The target is a putative Se/S carrier protein-like domain-containing protein from Eubacteriales.

Target sequence: MKKTVFVFGTLTYTQRGREALRRRGILTKIIRTPVQYRNGSCGYSLLVINRVDESVEILRAMNIPVQGVYPADLE

Starting nanobody, numbered sequentially along the chain: QVQLVESGGGVVQPGRSLRLSCAASGSTFGIIIVGWYRQAPGKQRELVASINAIDGEINYADSVKGRFTISRDNSKNTMYLQMNSLKPEDTAVYYCYAYILVNGGGRGGLPDKYWGQGTQVTVSS

Structure prediction before any mutation:
Amino acid sequence: MKKTVFVFGTLTYTQRGREALRRRGILTKIIRTPVQYRNGSCGYSLLVINRVDESVEILRAMNIPVQGVYPADLE
Amino acid sequence: QVQLVESGGGVVQPGRSLRLSCAASGSTFGIIIVGWYRQAPGKQRELVASINAIDGEINYADSVKGRFTISRDNSKNTMYLQMNSLKPEDTAVYYCYAYILVNGGGRGGLPDKYWGQGTQVTVSS
């Protein structure tokens, strides 16, 4: 229900982000960055379901840079 | 460049209420999460309540559910914590906080925490 898009600068950061969150039990999916949020990025993001505050903490703690955090529009 | 300023703390008797305010200024566009932490003497700082600025989800610590209410002004520049039915164990310094992504360009940045100065809440008879 509450889906959030974390936009990353590289696919590598996206993959590291997914793994870091997975290890803490947070469901994610790598997606193509929605066009409205794409601004010079590599075109990959994480779709995170709930637990945005925990996700931000984990990504910060693992030094995984984020280009933006946005609501997920339903397709 | 972001400043958070708390107000509303004080000394009250058990069962009474207080309302804390947190005014935010500066570059507030990139706010991801806002909320309140508290730290009692000899204890770790703990989350009290938070608002996800992206989707509006609100979370409370189990110890305050049903007694505390977090809210934001429509302008998004001020948030509040209404604290009802206060107990001695609520005694702590209360900190307003925000997670903000200020520099997301290039290869991205790390969201960073911004904290207020803290306001003392003391509940004693």

All structures and outcomes here are computed, not measured.

## Design 1: R107→I

The predicted effect of R107→I on binding is neutral. In the binder's CDR3, R107 only grazes target G9, T10, Y13, P65 and Q67. Isoleucine settles against the ring of Y13, a reasonable hydrophobic pairing that brings no clear gain. The starting sequence remains the baseline.

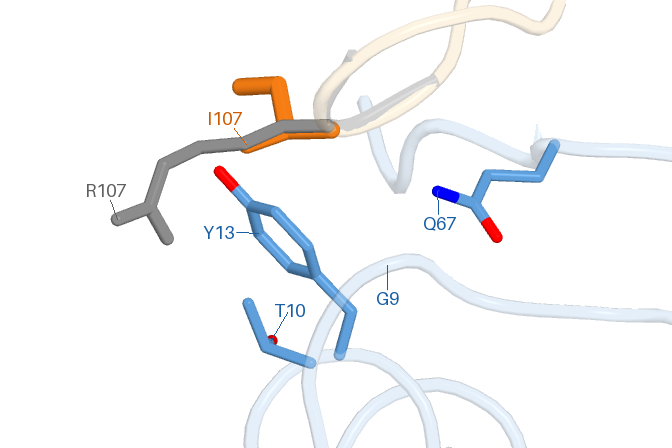
R107→I near target G9, T10, Y13 and Q67, with the old side chain gray, the new one orange and target residues blue. Each close-up shows one of several predicted models, with close polar atoms joined by dashes; the discussion ignores those that don't recur across predictions.

## Design 2: I31→L

Compared with the baseline, I31→L is predicted to enhance affinity. Neither side chain makes steady contact with the target from this CDR1 position, so the effect is probably indirect, perhaps through the loop's shape.

Elsewhere, binder I33 now packs against target V52, and binder S50 and D55 form hydrogen bonds to target D53 and T4, respectively. The salt bridge from binder D112 to target R60 disappears. L31 joins the baseline.

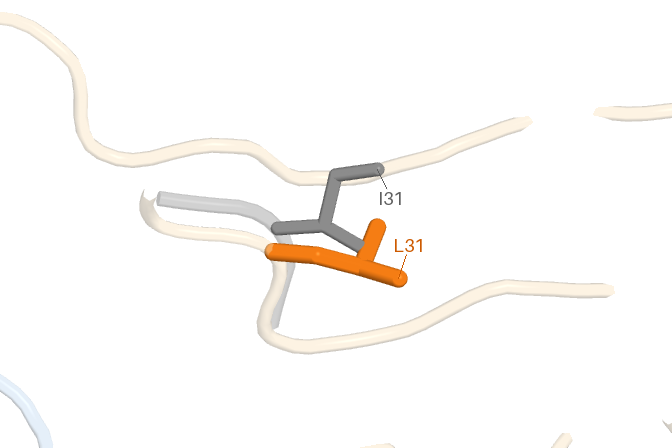
I31→L, with no target residue close enough to be drawn.

## Design 3: G108→A

For G108→A, the computed verdict is neutral. This CDR3 glycine skims target P65, V66 and Q67, and alanine's methyl group rests against P65 and Q67. Nearby, binder G105 gains backbone hydrogen bonds to target N39 and Q67, and binder L110 reaches target P65. The extra contacts bring no clear advantage, and G108 stays.

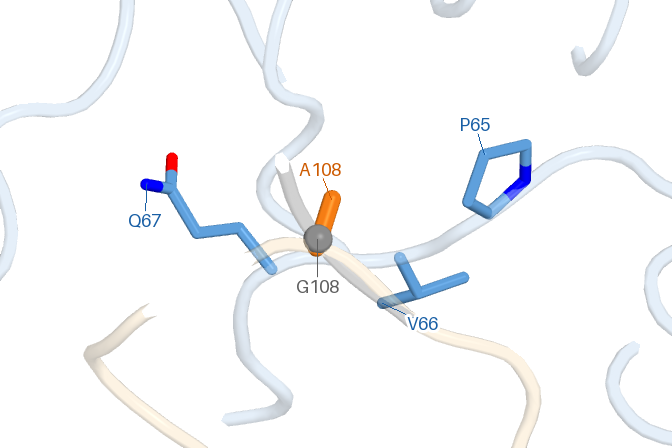
G108→A beside target P65, V66 and Q67.

## Design 4: G104→I

After G104→I, the nanobody is expected to bind as before. The CDR3 glycine brushes target V66 and Q67, while isoleucine brushes Q67 and Y70. A hydrophobic side chain generally helps when it is buried, and this one seems to find no pocket. The baseline is unchanged.

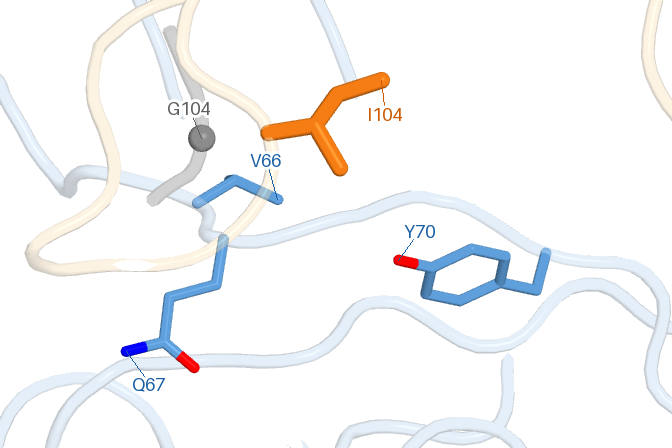
G104→I near target V66, Q67 and Y70.

## Design 5: D55→T

The D55→T variant is modelled as a much better binder. In CDR2, D55 lies against target K2 and hydrogen-bonds to T4. Threonine gives up that bond and packs against both K2 and K3.

Removing a negative charge beside lysines might look costly, but the aspartate forms no salt bridge with them. Threonine may fit this target strand better while avoiding the cost of stripping water from a carboxylate. T55 is carried forward.

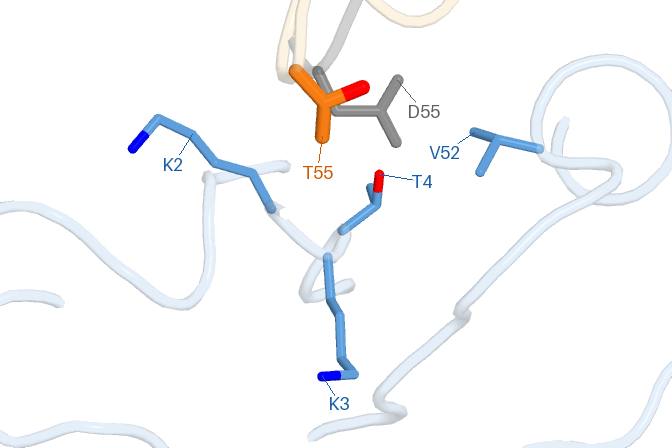
D55→T with target K2, K3, T4 and V52.

## Design 6: L101→A

The predicted effect of L101→A is a large reduction in binding. From CDR3, L101 packs against target V66 and G68, whereas alanine makes no steady contact. Because G68 has no side chain, it leaves room that a leucine can fill, and shortening the leucine probably opens a gap. The baseline keeps L101.

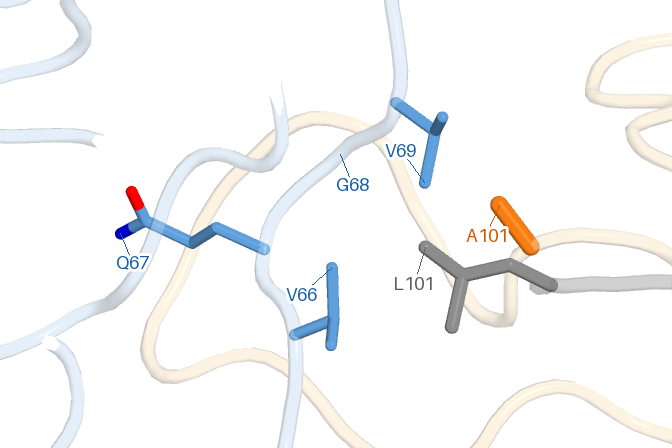
L101→A facing target V66, Q67, G68 and V69.

## Design 7: R107→N

R107→N is predicted to preserve the baseline's affinity. In the current baseline, binder R107 rests on target Y13, and asparagine does the same. With isoleucine also tolerated, this contact appears to need neither arginine's charge nor its length. The mutation is not kept.

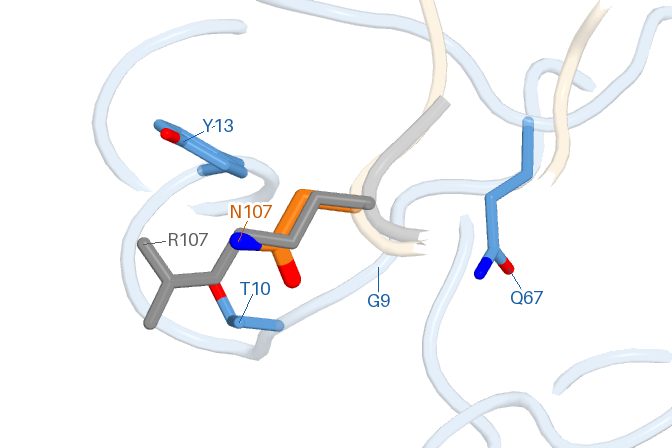
R107→N near target G9, T10, Y13 and Q67.

## Design 8: I33→P

The computed verdict on I33→P is strongly unfavorable. I33, in CDR1, sits against target V52 and D53 on a helix. The proline variant has no reliable predicted pose, so its contacts cannot be read. Proline removes a backbone NH and restricts the chain, so it may distort the loop as well as sacrifice isoleucine's packing. I33 stays.

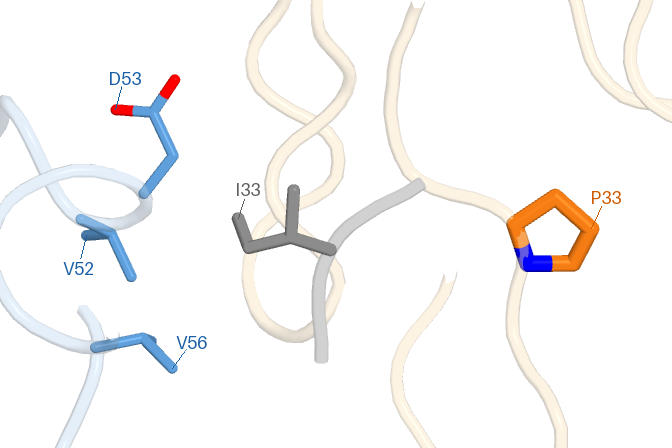
I33→P laid onto the baseline's pose, with target V52, D53 and V56.

## Design 9: P111→I

After P111→I, the nanobody is expected to bind more tightly. The CDR3 proline packs against target V56, and its backbone hydrogen-bonds to R60. Isoleucine loses that bond but packs against both residues, plausibly because its branched side chain suits the valine and the arginine's hydrocarbon stem.

Other contacts adjust too. Binder I33 moves from target V52 to V56, binder L110 trades target I64 for P65, and binder G105 gains a backbone hydrogen bond with target Q67. I111 enters the baseline.

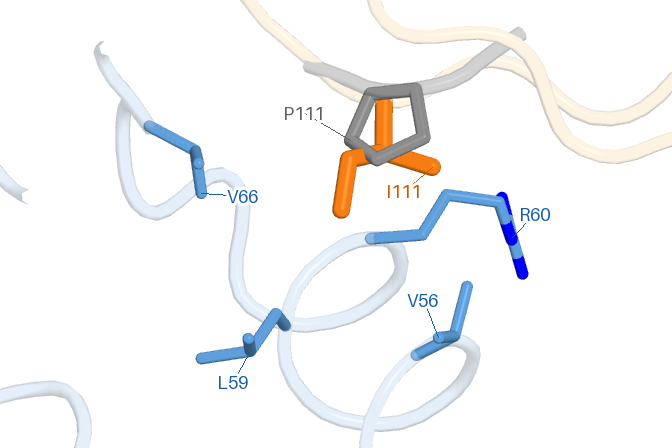
P111→I with target V56, L59, R60 and V66.

## Design 10: Y97→N

The Y97→N variant is modelled as equivalent to the baseline. Y97, at the base of CDR3, only grazes target D53, so little seems lost when asparagine makes no steady contact. Binder K113 also comes up against target R60, where added packing may offset the repulsion between positive charges. Y97 is retained.

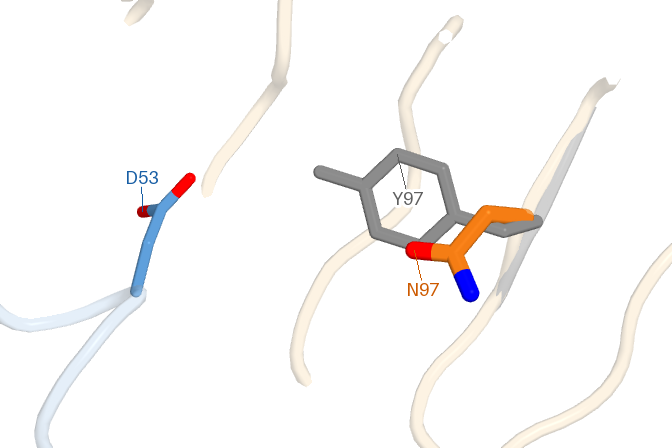
Y97→N near target D53.

## Design 11: G109→R

The effect of G109→R on predicted binding is neutral. G109, in CDR3, forms a backbone-to-backbone hydrogen bond with target V66. Arginine keeps it and adds a bond to the backbone of target Q67, but binder G105 and G106 lose their own bonds to Q67. The exchange appears to break even, and G109 stays.

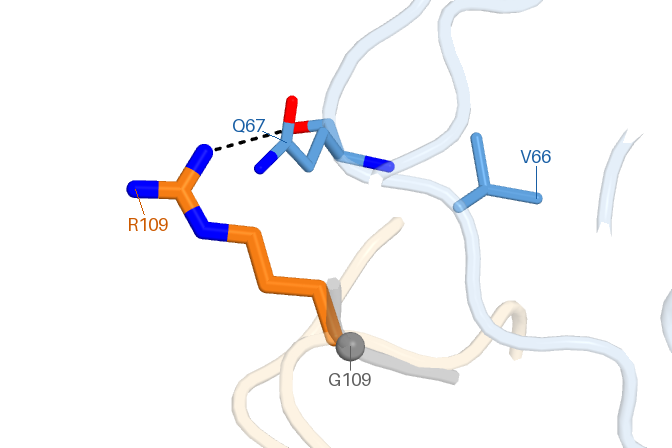
G109→R beside target V66 and Q67.

## Design 12: G105→S

Relative to the baseline, G105→S is predicted to leave affinity about the same. The CDR3 glycine's backbone bonds to that of target Q67, while serine has no steady contact. This bond comes and goes among similarly ranked designs, which suggests it contributes little. The baseline keeps glycine.

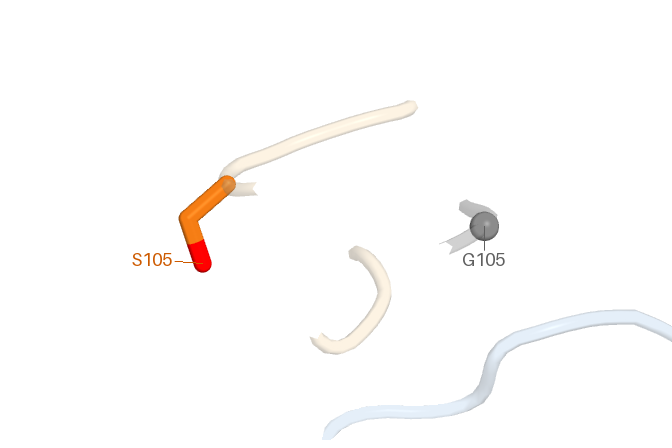
G105→S, with the old binder laid onto the new pose and no target residue close enough to be drawn.

## Design 13: I32→V

I32→V receives a neutral prediction. Both side chains pack against target V69 from CDR1. Valine is one carbon shorter but has the same branching near the backbone, apparently enough to maintain this hydrophobic contact. I32 remains.

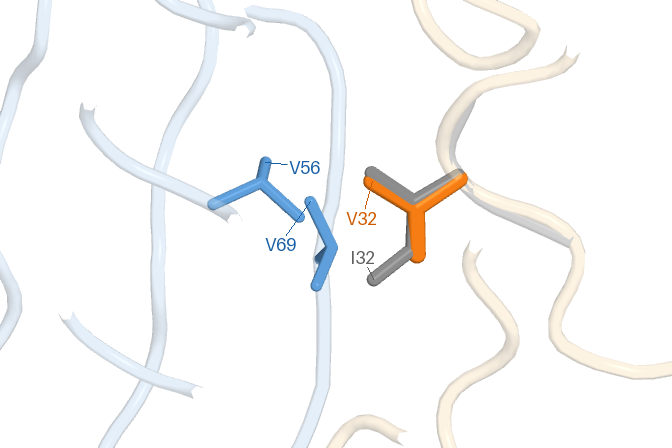
I32→V with target V56 and V69.

## Design 14: R107→Q

With R107→Q, the nanobody is expected to bind much as it did. Binder R107 now only skims target G9, Y13 and P65, and glutamine skims Y13 and P65. Charged, polar and hydrophobic residues all fare alike here, as one would expect at the rim of an interface. The baseline stands.

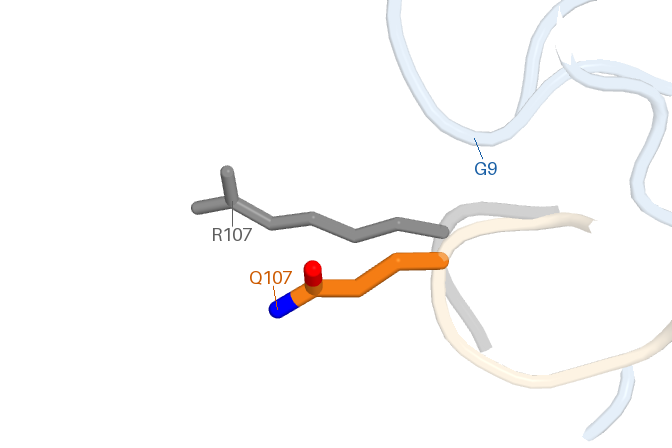
R107→Q near target G9.

## Design 15: D112→Y

The D112→Y variant is modelled as a match for the baseline. D112, in CDR3, lost its salt bridge to target R60 when L31 came in, and now makes only glancing contact. Tyrosine could in principle stack against an arginine, but it stays just as peripheral. The mutation is dropped.

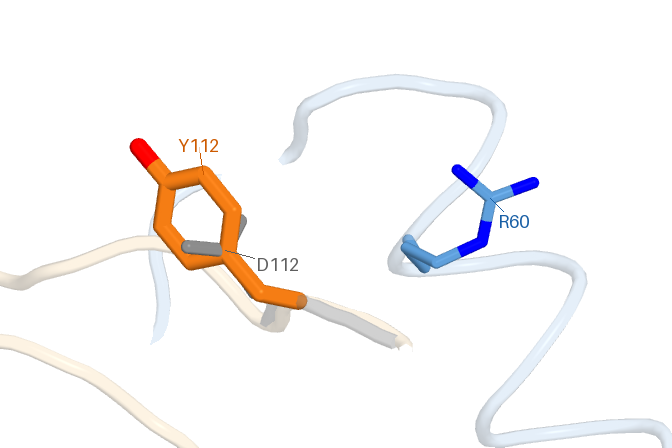
D112→Y near target R60.

## Design 16: I32→W

The predicted effect of I32→W is a large loss of binding. Like isoleucine, tryptophan packs against target V69, but the binder's whole pose shifts. CDR2 loses the hydrogen bonds from its S50 to target D53 and its N52 to target T4, along with the packing of its T55 on target K2.

Since valine is tolerated, the likely problem is bulk: the large ring seems to push neighboring contacts out of place. I32 stays.

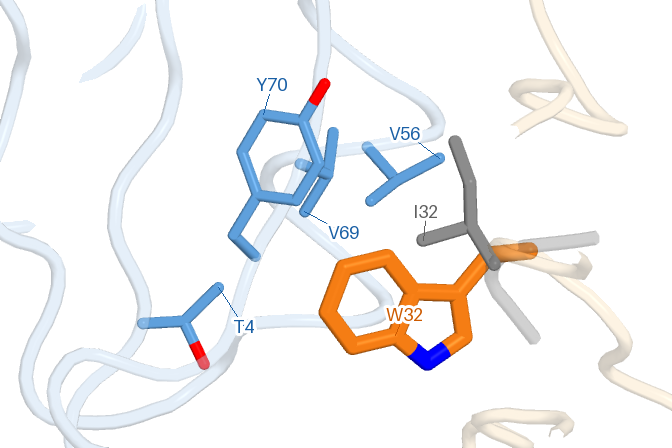
I32→W with target T4, V56, V69 and Y70.

## Design 17: G109→Y

G109→Y is predicted to preserve the baseline's affinity. Tyrosine keeps the backbone bond with target V66 and lies against Q67, while binder G105 and G106 again lose their bonds to Q67. Binder L101 shifts from target G68 to V69, and binder R107 packs against target P65. As with arginine, the backbone pairing survives and the other changes seem to cancel out. The mutation is not adopted.

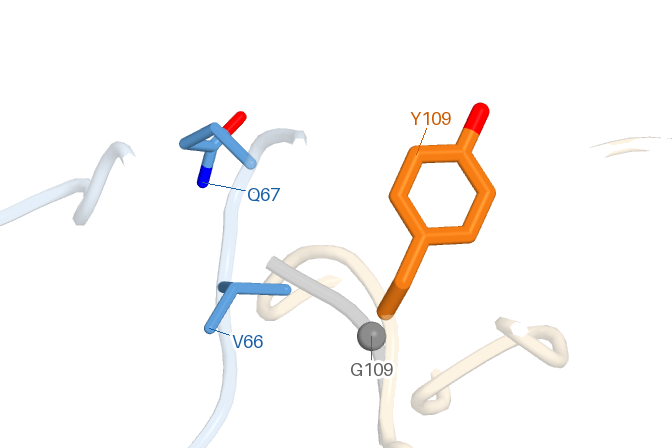
G109→Y beside target V66 and Q67.

## The resulting nanobody

The best design carries I31→L/D55→T/P111→I. It is predicted to bind far better than the starting nanobody, and its interface is modelled with confidence.

Final sequence: QVQLVESGGGVVQPGRSLRLSCAASGSTFGLIIVGWYRQAPGKQRELVASINAITGEINYADSVKGRFTISRDNSKNTMYLQMNSLKPEDTAVYYCYAYILVNGGGRGGLIDKYWGQGTQVTVSS

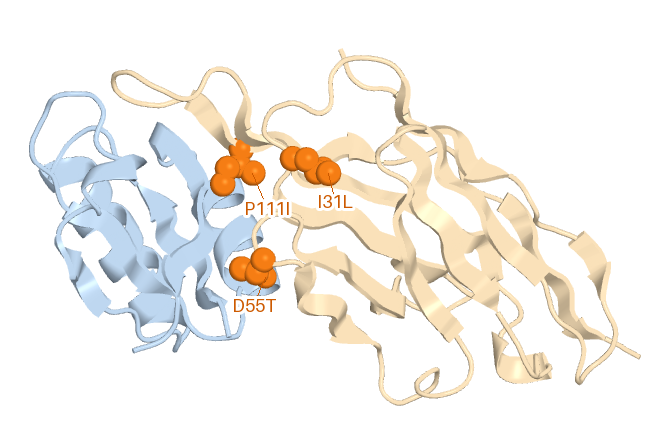
The final complex, with the target pale blue, the binder pale orange and the side chains that differ from the start as orange spheres.

## What this target wants

The predictions favor well-fitted aliphatic side chains on the target's helix and neighboring strand. That means leucine at binder 101 against target V66 and G68, isoleucine at 33 against D53 and V56, isoleucine at 111 against V56 and R60, and isoleucine or valine at 32 against V69. They also prefer threonine to aspartate at binder 55, beside target K2 and K3, and leucine at 31, apparently for indirect reasons.

Other contacts support the final model, though no mutation tests them. Binder I54 covers target V69, Y70 and P71, and binder Y99 lies along V56, E57 and R60, hydrogen-bonding to E57. Binder S50 and N52 bond to target D53 and T4, and binder L110 rests on N63 and P65.

Binder position 109 pairs with target V66 through its backbone and accepts large side chains. The substitutions tried at 97, 104, 105, 107, 108 and 112 make little predicted difference, even when they add contacts. What the predictions disfavor is disturbing the core: shrinking binder L101 to alanine, putting proline at 33 or crowding 32 with tryptophan.